# Substitutions in a nanobody against L-rhamnose mutarotase

The target is a bacterial L-rhamnose mutarotase from the Terrabacteria group, possibly one domain of the full protein. The site is a mostly helical surface with adjoining loops. All structures and binding outcomes here are computational predictions, and none has been measured.

Target sequence: MTRVCFQLRIDPDRLDEYRHRHAAVWPEMLRELEASGRRNYSLFLRPDGLLIGYYETDSATASDAHLAQSRVAAIWEEYMADLFVGRSGRADQAAITLEEVFHLEDQLAELDQHHPHAGTTPPLDDSDPNEGER

Starting nanobody (VHH): QVQLQESGGGLVQAGGSLRLSCAVSGSIFELNQMDWYRQAPGKQRELVASLTRDGITNYADSVKGRFTITRDNAKNTVYLQMNSLKPEDTAVYYCHAIKLDLSESPGLNRYWGQGTQVTVSS

This is the structural model for those sequences.
């Protein structure tokens, strides 16, 4: 399991159009994203046009290769191309990957491995504290 | 091959209603998405409403609750019902369609109508 986080830039004058195009993504594109092995895929948009994407996959290399060869993904990127600042080509190929510096459940799992006499601690629910959140 | 022809525009008083029609030549079932755009003088063309082949709709915030996009497959026609019209809705309205070609030479085909003027007087 690999967690991937990336960023790219949307034309800040076209954010409403970006939102509207993503409100009803083509079923063909949704199926291609699933087939590429991406799970928990979310896009987050700042008012100045910074876009942050997050997803999980068993292989980022295999996922990228699948989408790079996908006819549907190529058409989607052509459809979206007018919304990106100073970029050409496909947005999924132009994204800047960000380094993961913290994952709570990984560190909790390491902690549980170092306490062999403790009973199983119930997993924390999905209310994850956002340390350092802006 | 696909041609789009709008009708139903005109002059209407604020608070009034209009229904725009977009007649599609050929089969409307082959189109993956149908949209209405508008362009007011001195402004960029903006998306107003969209409808996918699967029936999913989306609207610009400025028209939500007042405008409704629908499709009549038997008549090969897409409609935009515009209620509670405001002077700010004054624009040329364009029908737009997208057809995906997933063949050996994949591509995106976009089709535009010629536009119909909607004028809302105060």

Residues are numbered sequentially along each chain, without an antibody numbering scheme. Every substitution is in the binder, and each trial is built on and compared with the best design so far. The starting nanobody has no reliably predicted binding pose.

## Trial 1: p.Asn58Val

Does p.Asn58Val reduce binding to the target?

No, it greatly increases predicted binding and is carried forward. The nanobody now takes a defined pose, with Val58 in CDR2 resting against target His20, Ala23 and Ala24. A ring and two methyl groups plausibly suit a small hydrocarbon side chain better than asparagine's polar amide.

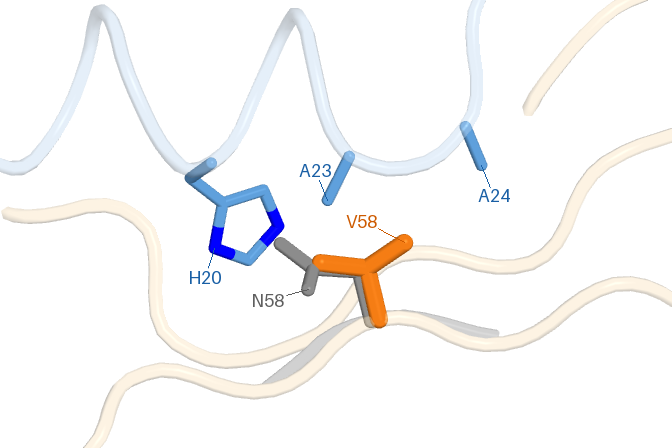
The p.Asn58Val substitution beside target His20, Ala23 and Ala24, with the old side chain gray, the new one orange and target residues blue. Here and below, any dashes link polar atoms that lie close in one sampled model; the text follows the consensus of the predictions, so the two can differ.

## Trial 2: p.Asn32Tyr/p.Leu102Phe

Would ordering p.Asn32Tyr/p.Leu102Phe give me a better binder than I have now?

Yes, a better binder is predicted, and both substitutions are kept. In CDR1, Asn32 hydrogen-bonds to target Glu28, whereas Tyr32 makes no lasting contact. In CDR3, Leu102 packs against target Val72, while Phe102 also reaches Trp26, Glu28 and Ile75 and retains the backbone hydrogen bond to Arg71. The broad ring may cover this largely hydrophobic patch better, though neither substitution is tested alone.

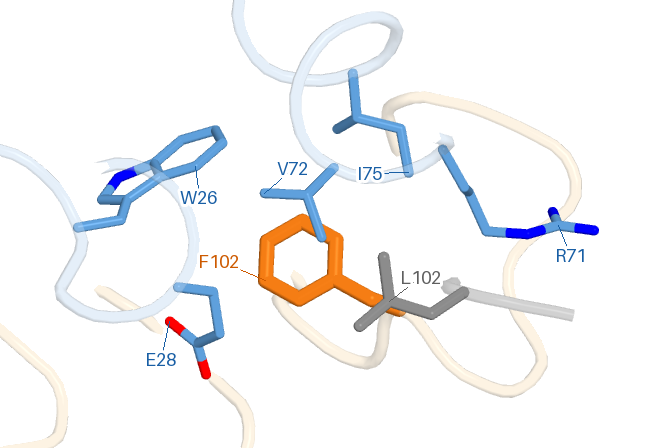
The p.Leu102Phe substitution among target Trp26, Glu28, Arg71, Val72 and Ile75.

## Trial 3: p.Arg53Pro/p.Val58Tyr

Where does p.Arg53Pro/p.Val58Tyr land relative to the best design so far?

Far below it in predicted binding, with no dependable pose. Proline cannot replace the salt bridge from Arg53 to target Glu28, and it constrains the CDR2 backbone. Tyrosine may also be too large for the spot Val58 fills beside target His20 and Ala23.

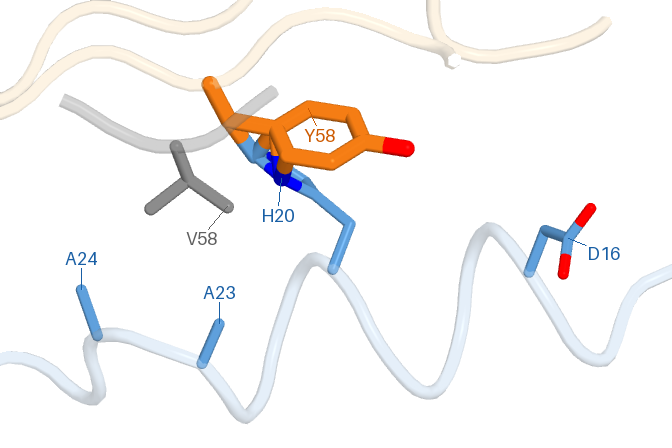
The p.Val58Tyr substitution near target Asp16, His20, Ala23 and Ala24.

## Trial 4: p.Ile98Ser/p.Leu100Ile

Does p.Ile98Ser/p.Leu100Ile reduce binding to the target?

Yes, predicted binding falls sharply, and the pose becomes uncertain. In CDR3, Ile98 normally lies against target Tyr79 and Leu100 against target Trp26. Small, polar serine probably covers an aromatic ring poorly, while isoleucine at 100 changes only the branching, but this pair cannot separate the two effects.

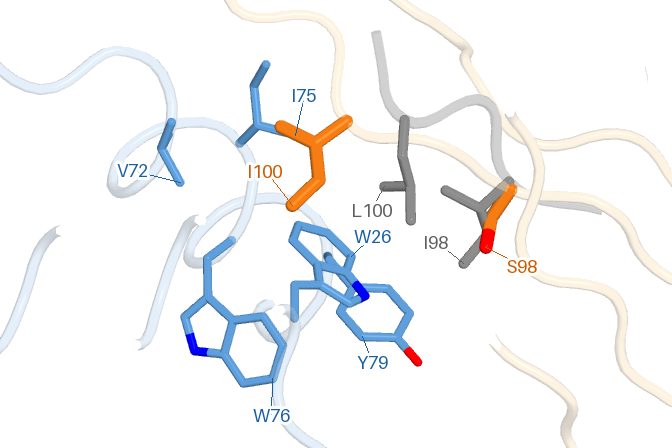
The p.Ile98Ser/p.Leu100Ile variant laid onto the earlier pose, near target Trp26, Ile75 and Tyr79.

## Trial 5: p.Ile98Arg/p.Gly107Ala

Would ordering p.Ile98Arg/p.Gly107Ala give me a better binder than I have now?

No, a much worse binder is expected, and no convincing pose emerges. Arginine puts a long, charged chain where Ile98 meets target Tyr79. Gly107 only grazes target Ile75, but alanine could restrict the shapes CDR3 can adopt. Either might be responsible.

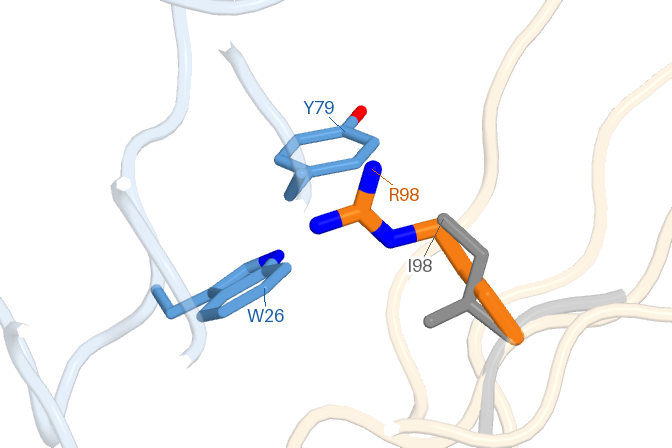
The p.Ile98Arg substitution laid onto the earlier pose, beside target Trp26 and Tyr79.

## Trial 6: p.Val58Thr/p.Leu100Phe

Where does p.Val58Thr/p.Leu100Phe land relative to the best design so far?

Far below it, by prediction. Thr58 adds hydrogen bonds to target His20 but loses valine's contact with Ala23. Phe100 keeps target Trp26 and also reaches Ile75. Elsewhere, binder Ser50 loses target His20, binder Gln33 loses its bond to Trp26, and binder Asp54 approaches the similarly charged Glu28. These disturbances may outweigh the new contacts.

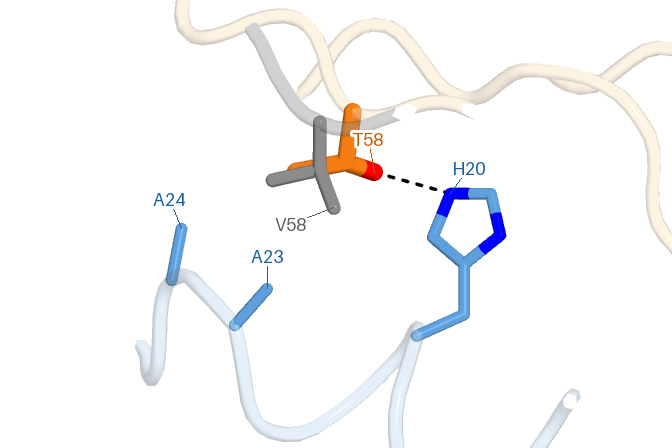
The p.Val58Thr substitution beside target His20, Ala23 and Ala24.

## Trial 7: p.Thr52Ser/p.Asp54Asn/p.Ile98Leu

Does p.Thr52Ser/p.Asp54Asn/p.Ile98Leu reduce binding to the target?

Yes, the modelled reduction is large. Ser52 gives up threonine's slight contact with target Ala24, while Asn54 and Leu98 still touch target Pro27 and Tyr79, respectively. Binder Ser50 loses its hydrogen bond and packing with target His20. CDR2 may sit less well, but the contacts do not fully explain so large a drop.

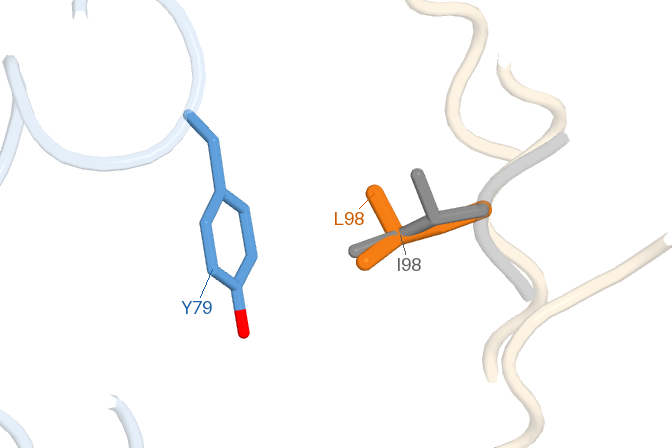
The p.Ile98Leu substitution beside target Tyr79.

## Trial 8: p.Gln33Tyr/p.Leu108Lys

Would ordering p.Gln33Tyr/p.Leu108Lys give me a better binder than I have now?

No, it is predicted to be much worse. Gln33 in CDR1 hydrogen-bonds to target Trp26 and Tyr79. Tyr33 packs against them instead and bonds to the target backbone at Arg21 and Ala24. Leu108 in CDR3 covers target Ile75, Glu78 and Tyr79, but Lys108 holds no contact, despite the nearby acid.

The pose shifts, bringing binder Tyr32 onto target Trp26 and Pro27 and taking binder Val58 off Ala23. Added bulk at 33 and lost hydrophobic packing at 108 are both plausible causes.

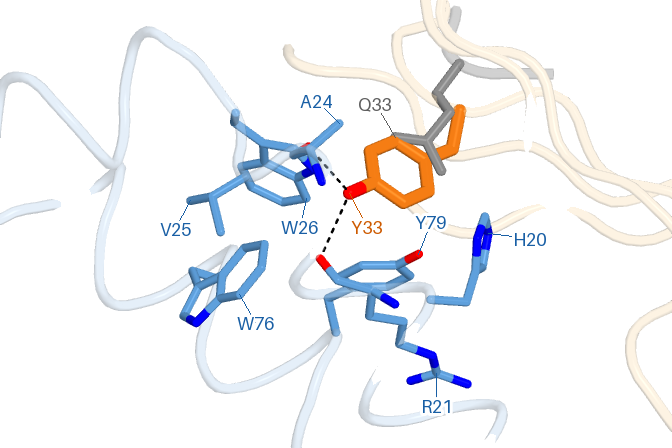
The p.Gln33Tyr substitution among target Arg21, Ala24, Trp26 and Tyr79.

## Trial 9: p.Ser50Asn/p.Arg110Ser

Where does p.Ser50Asn/p.Arg110Ser land relative to the best design so far?

Below it in predicted binding. Asn50 in CDR2 keeps serine's hydrogen bond to target His20 but loses the packing, while the backbone of binder Val58 gains a bond to that histidine. Ser110 in CDR3 removes a positive charge near target Arg21 and makes no stable contact. Any relief from repulsion is apparently insufficient, perhaps because the amide at 50 fits less snugly.

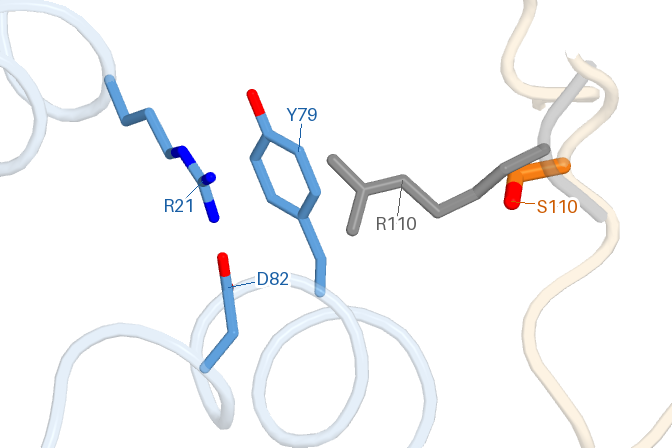
The p.Arg110Ser substitution near target Arg21, Tyr79 and Asp82.

## Trial 10: p.Arg53Tyr/p.Val58Tyr

Does p.Arg53Tyr/p.Val58Tyr reduce binding to the target?

Yes, computed binding drops steeply. Tyr53 forfeits the salt bridge to target Glu28, and Tyr58 lies against target Asp16, Glu17 and His20, leaving Ala23. The pose moves, and the framework loses the bond from Tyr37 to target Glu17 and the packing of Leu47 on target His20. As in trial 3, losing the salt bridge cannot be separated from enlarging residue 58.

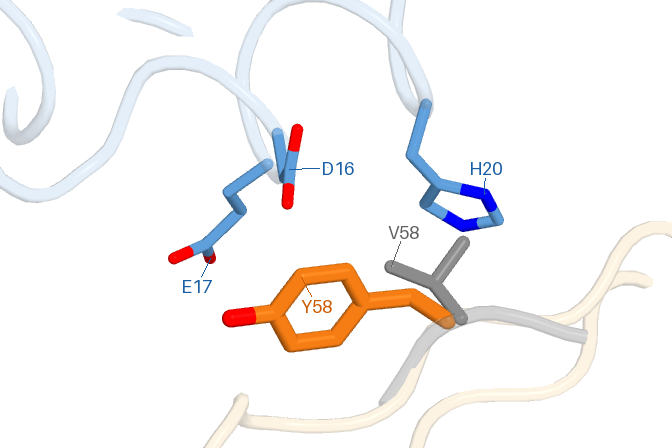
The p.Val58Tyr substitution near target Asp16, Glu17 and His20, with the old binder laid onto the new pose.

## Trial 11: p.Gln33Tyr/p.Asp54Trp/p.Tyr59Asn

Would ordering p.Gln33Tyr/p.Asp54Trp/p.Tyr59Asn give me a better binder than I have now?

No, the prediction is a far worse binder with no settled pose. Large rings replace Gln33, which bonds to target Trp26 and Tyr79, and Asp54, which touches target Pro27. Asparagine replaces Tyr59, which only brushes target His20. Crowding is possible, but no single substitution can be blamed.

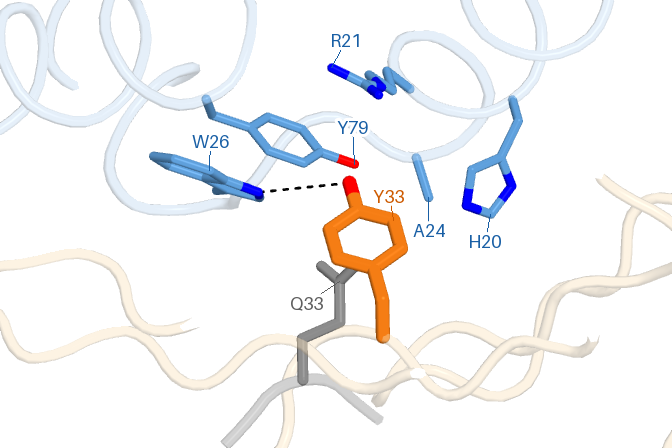
The p.Gln33Tyr substitution near target His20, Arg21, Ala24, Trp26 and Tyr79.

## Trial 12: p.Leu108Arg

Where does p.Leu108Arg land relative to the best design so far?

Below it, according to the prediction. Arg108 keeps none of leucine's packing against target Ile75, Glu78 and Tyr79. Binder Leu47 and Ser50 also lose target His20, although binder Tyr37 and Ile98 gain contacts with target Arg21 and Trp26, respectively. This lone substitution suggests that hydrophobic contact at 108 is worth more than a charge complementary to Glu78.

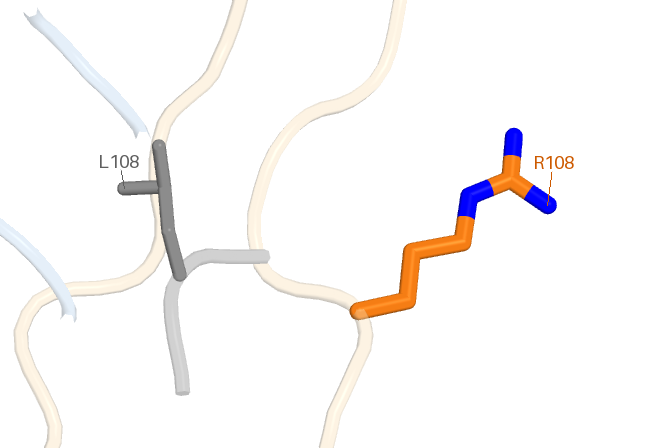
The p.Leu108Arg substitution, with the old binder laid onto the new pose and no target residue near enough to draw.

## Trial 13: p.Ile56Leu/p.Ile98Leu/p.Leu108Asp

Does p.Ile56Leu/p.Ile98Leu/p.Leu108Asp reduce binding to the target?

Yes, predicted binding is much weaker. Leu56 in CDR2 preserves contact with target Ala24, and Leu98 adds target Trp26 to Tyr79. Asp108 loses leucine's packing, and binder Ser50 again lets go of target His20. Aspartate is the likeliest cause, since neither positive nor negative side chains at 108 hold on to the target.

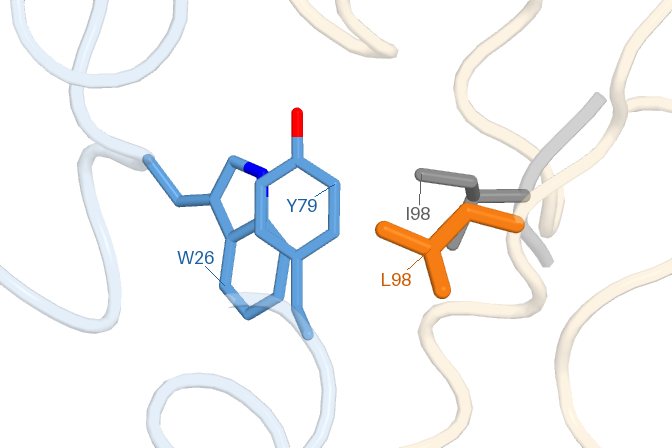
The p.Ile98Leu substitution beside target Trp26 and Tyr79.

## Trial 14: p.Val58Gln/p.Pro106Trp

Would ordering p.Val58Gln/p.Pro106Trp give me a better binder than I have now?

No, a far worse one is expected. Gln58 hydrogen-bonds to target His20 but, like threonine, loses Ala23. Trp106 in CDR3 packs against target Arg71 and Val72, where proline only skims Arg71. The pose shifts, separating binder Leu47 from target Glu17 and breaking the bond from binder Gln33 to target Trp26. The new contacts may come at the expense of overall fit.

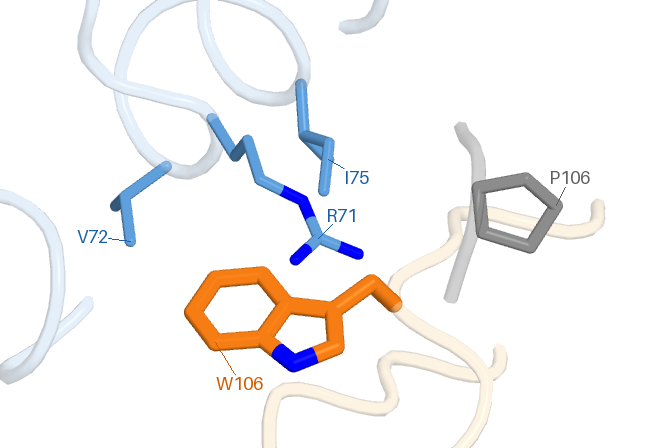
The p.Pro106Trp substitution near target Arg71, Val72 and Ile75, with the old binder laid onto the new pose.

## Trial 15: p.Leu100Ile

Where does p.Leu100Ile land relative to the best design so far?

About on par in predicted binding, so Leu100 stays. Isoleucine still packs against target Trp26, and losing the bond from binder Gln33 to that tryptophan has little apparent cost here. This tolerance points to Ser98 as the more likely problem in trial 4.

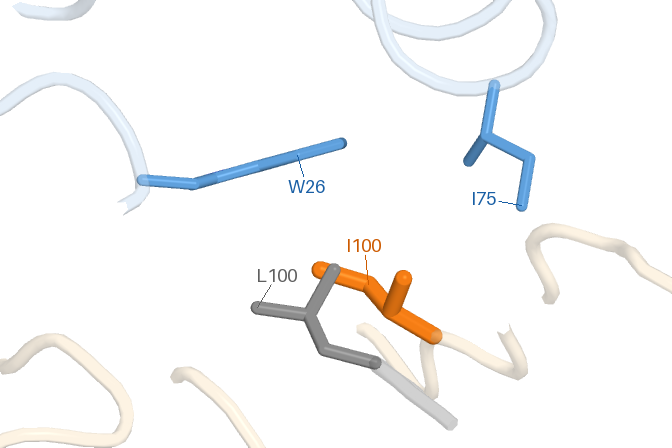
The p.Leu100Ile substitution beside target Trp26 and Ile75.

## Trial 16: p.Phe102Arg/p.Pro106Thr

Does p.Phe102Arg/p.Pro106Thr reduce binding to the target?

Yes, a large loss is predicted, and no reliable pose remains. Arginine removes the ring that spans target Trp26, Glu28, Val72 and Ile75, and puts a positive charge where it could oppose target Arg71. Pro106 has little contact with that arginine, but replacing it may also loosen CDR3.

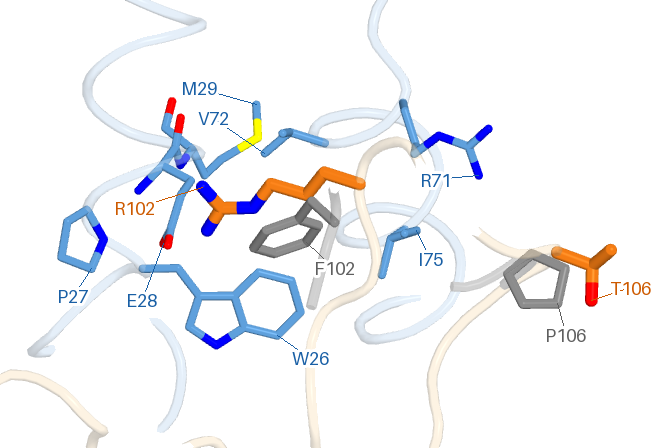
The p.Phe102Arg/p.Pro106Thr variant laid onto the earlier pose, near target Trp26, Glu28, Arg71, Val72 and Ile75.

## Trial 17: p.Gln33Ile/p.Tyr59Ser/p.Leu100Met

Would ordering p.Gln33Ile/p.Tyr59Ser/p.Leu100Met give me a better binder than I have now?

No, it is modelled as much worse, without a trustworthy pose. Isoleucine's side chain cannot make the hydrogen bonds of Gln33 to target Trp26 and Tyr79. Ser59 removes a ring at the edge of target His20, and Met100 offers target Trp26 a more flexible partner than leucine. Their separate effects are unknown.

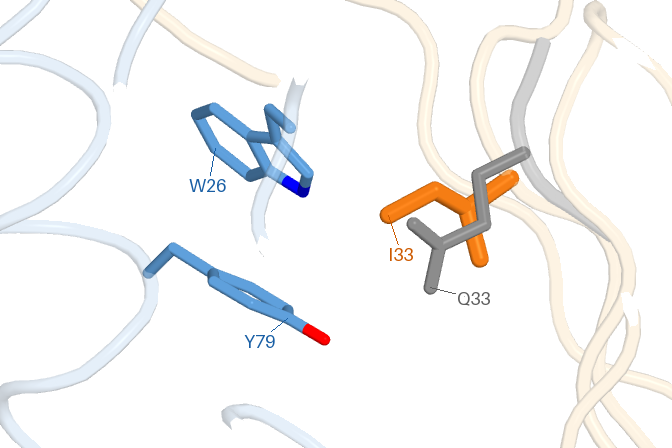
The p.Gln33Ile substitution beside target Trp26 and Tyr79.

## Trial 18: p.Ser50Thr/p.Ile98Leu/p.Lys99Glu

Where does p.Ser50Thr/p.Ile98Leu/p.Lys99Glu land relative to the best design so far?

Above it in predicted binding, and all three substitutions are kept. Thr50 preserves serine's hydrogen bond and packing with target His20 while adding a methyl group. Leu98 still meets target Tyr79, and neither lysine nor glutamate at 99 in CDR3 steadily touches the target. The contacts therefore do not explain the gain. Leu98 also appears in two poorer variants, so it is no guarantee of improvement.

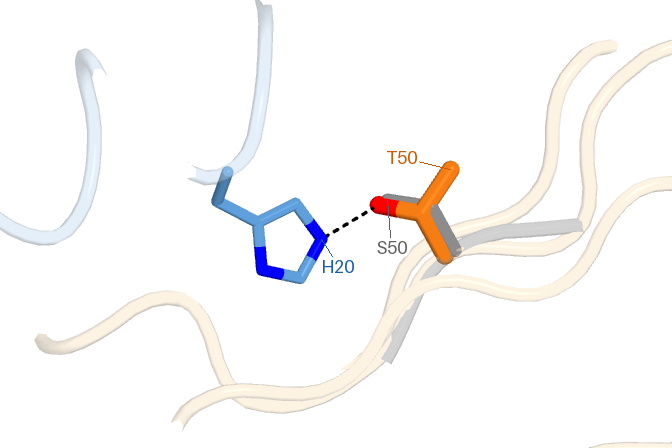
The p.Ser50Thr substitution beside target His20.

## The resulting design

The best design overall is that of trial 18, carrying p.Asn32Tyr/p.Ser50Thr/p.Asn58Val/p.Ile98Leu/p.Lys99Glu/p.Leu102Phe. It has a confidently modelled interface and is predicted to bind far better than the starting nanobody.

Final sequence: QVQLQESGGGLVQAGGSLRLSCAVSGSIFELYQMDWYRQAPGKQRELVATLTRDGITVYADSVKGRFTITRDNAKNTVYLQMNSLKPEDTAVYYCHALELDFSESPGLNRYWGQGTQVTVSS

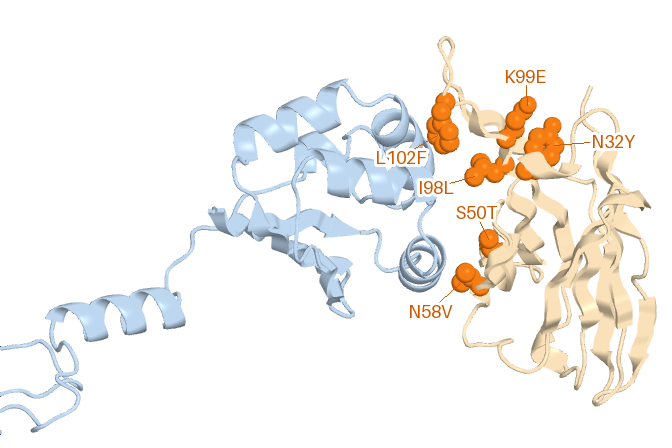
The whole final complex, with the target pale blue, the binder pale orange and side chains that differ from the start as orange spheres.

## What this target wants from a binder

Around target His20, the predictions favor compact side chains: valine at binder position 58, the one substitution shown to help on its own, and serine or threonine at 50 to hydrogen-bond and pack. Binder Ile56 covers target Ala24, while framework Tyr37 and Leu47 meet target Glu17.

Across target Trp26, Val72, Ile75 and Tyr79, they favor a hydrophobic CDR3, with leucine or isoleucine at 98 and 100, phenylalanine at 102 and leucine at 108. They also favor keeping binder Gln33 for its hydrogen bonds, Arg53 for its salt bridge to target Glu28, and Pro106 beside target Arg71, although these are only ever replaced in combination.

The predictions argue against charge at 108 and, less directly, against arginine at 98 or 102, serine at 98, polar or bulky residues at 58, and large rings at 33 or 106. Extra contacts at one position repeatedly accompany poorer predicted binding when established contacts elsewhere are lost.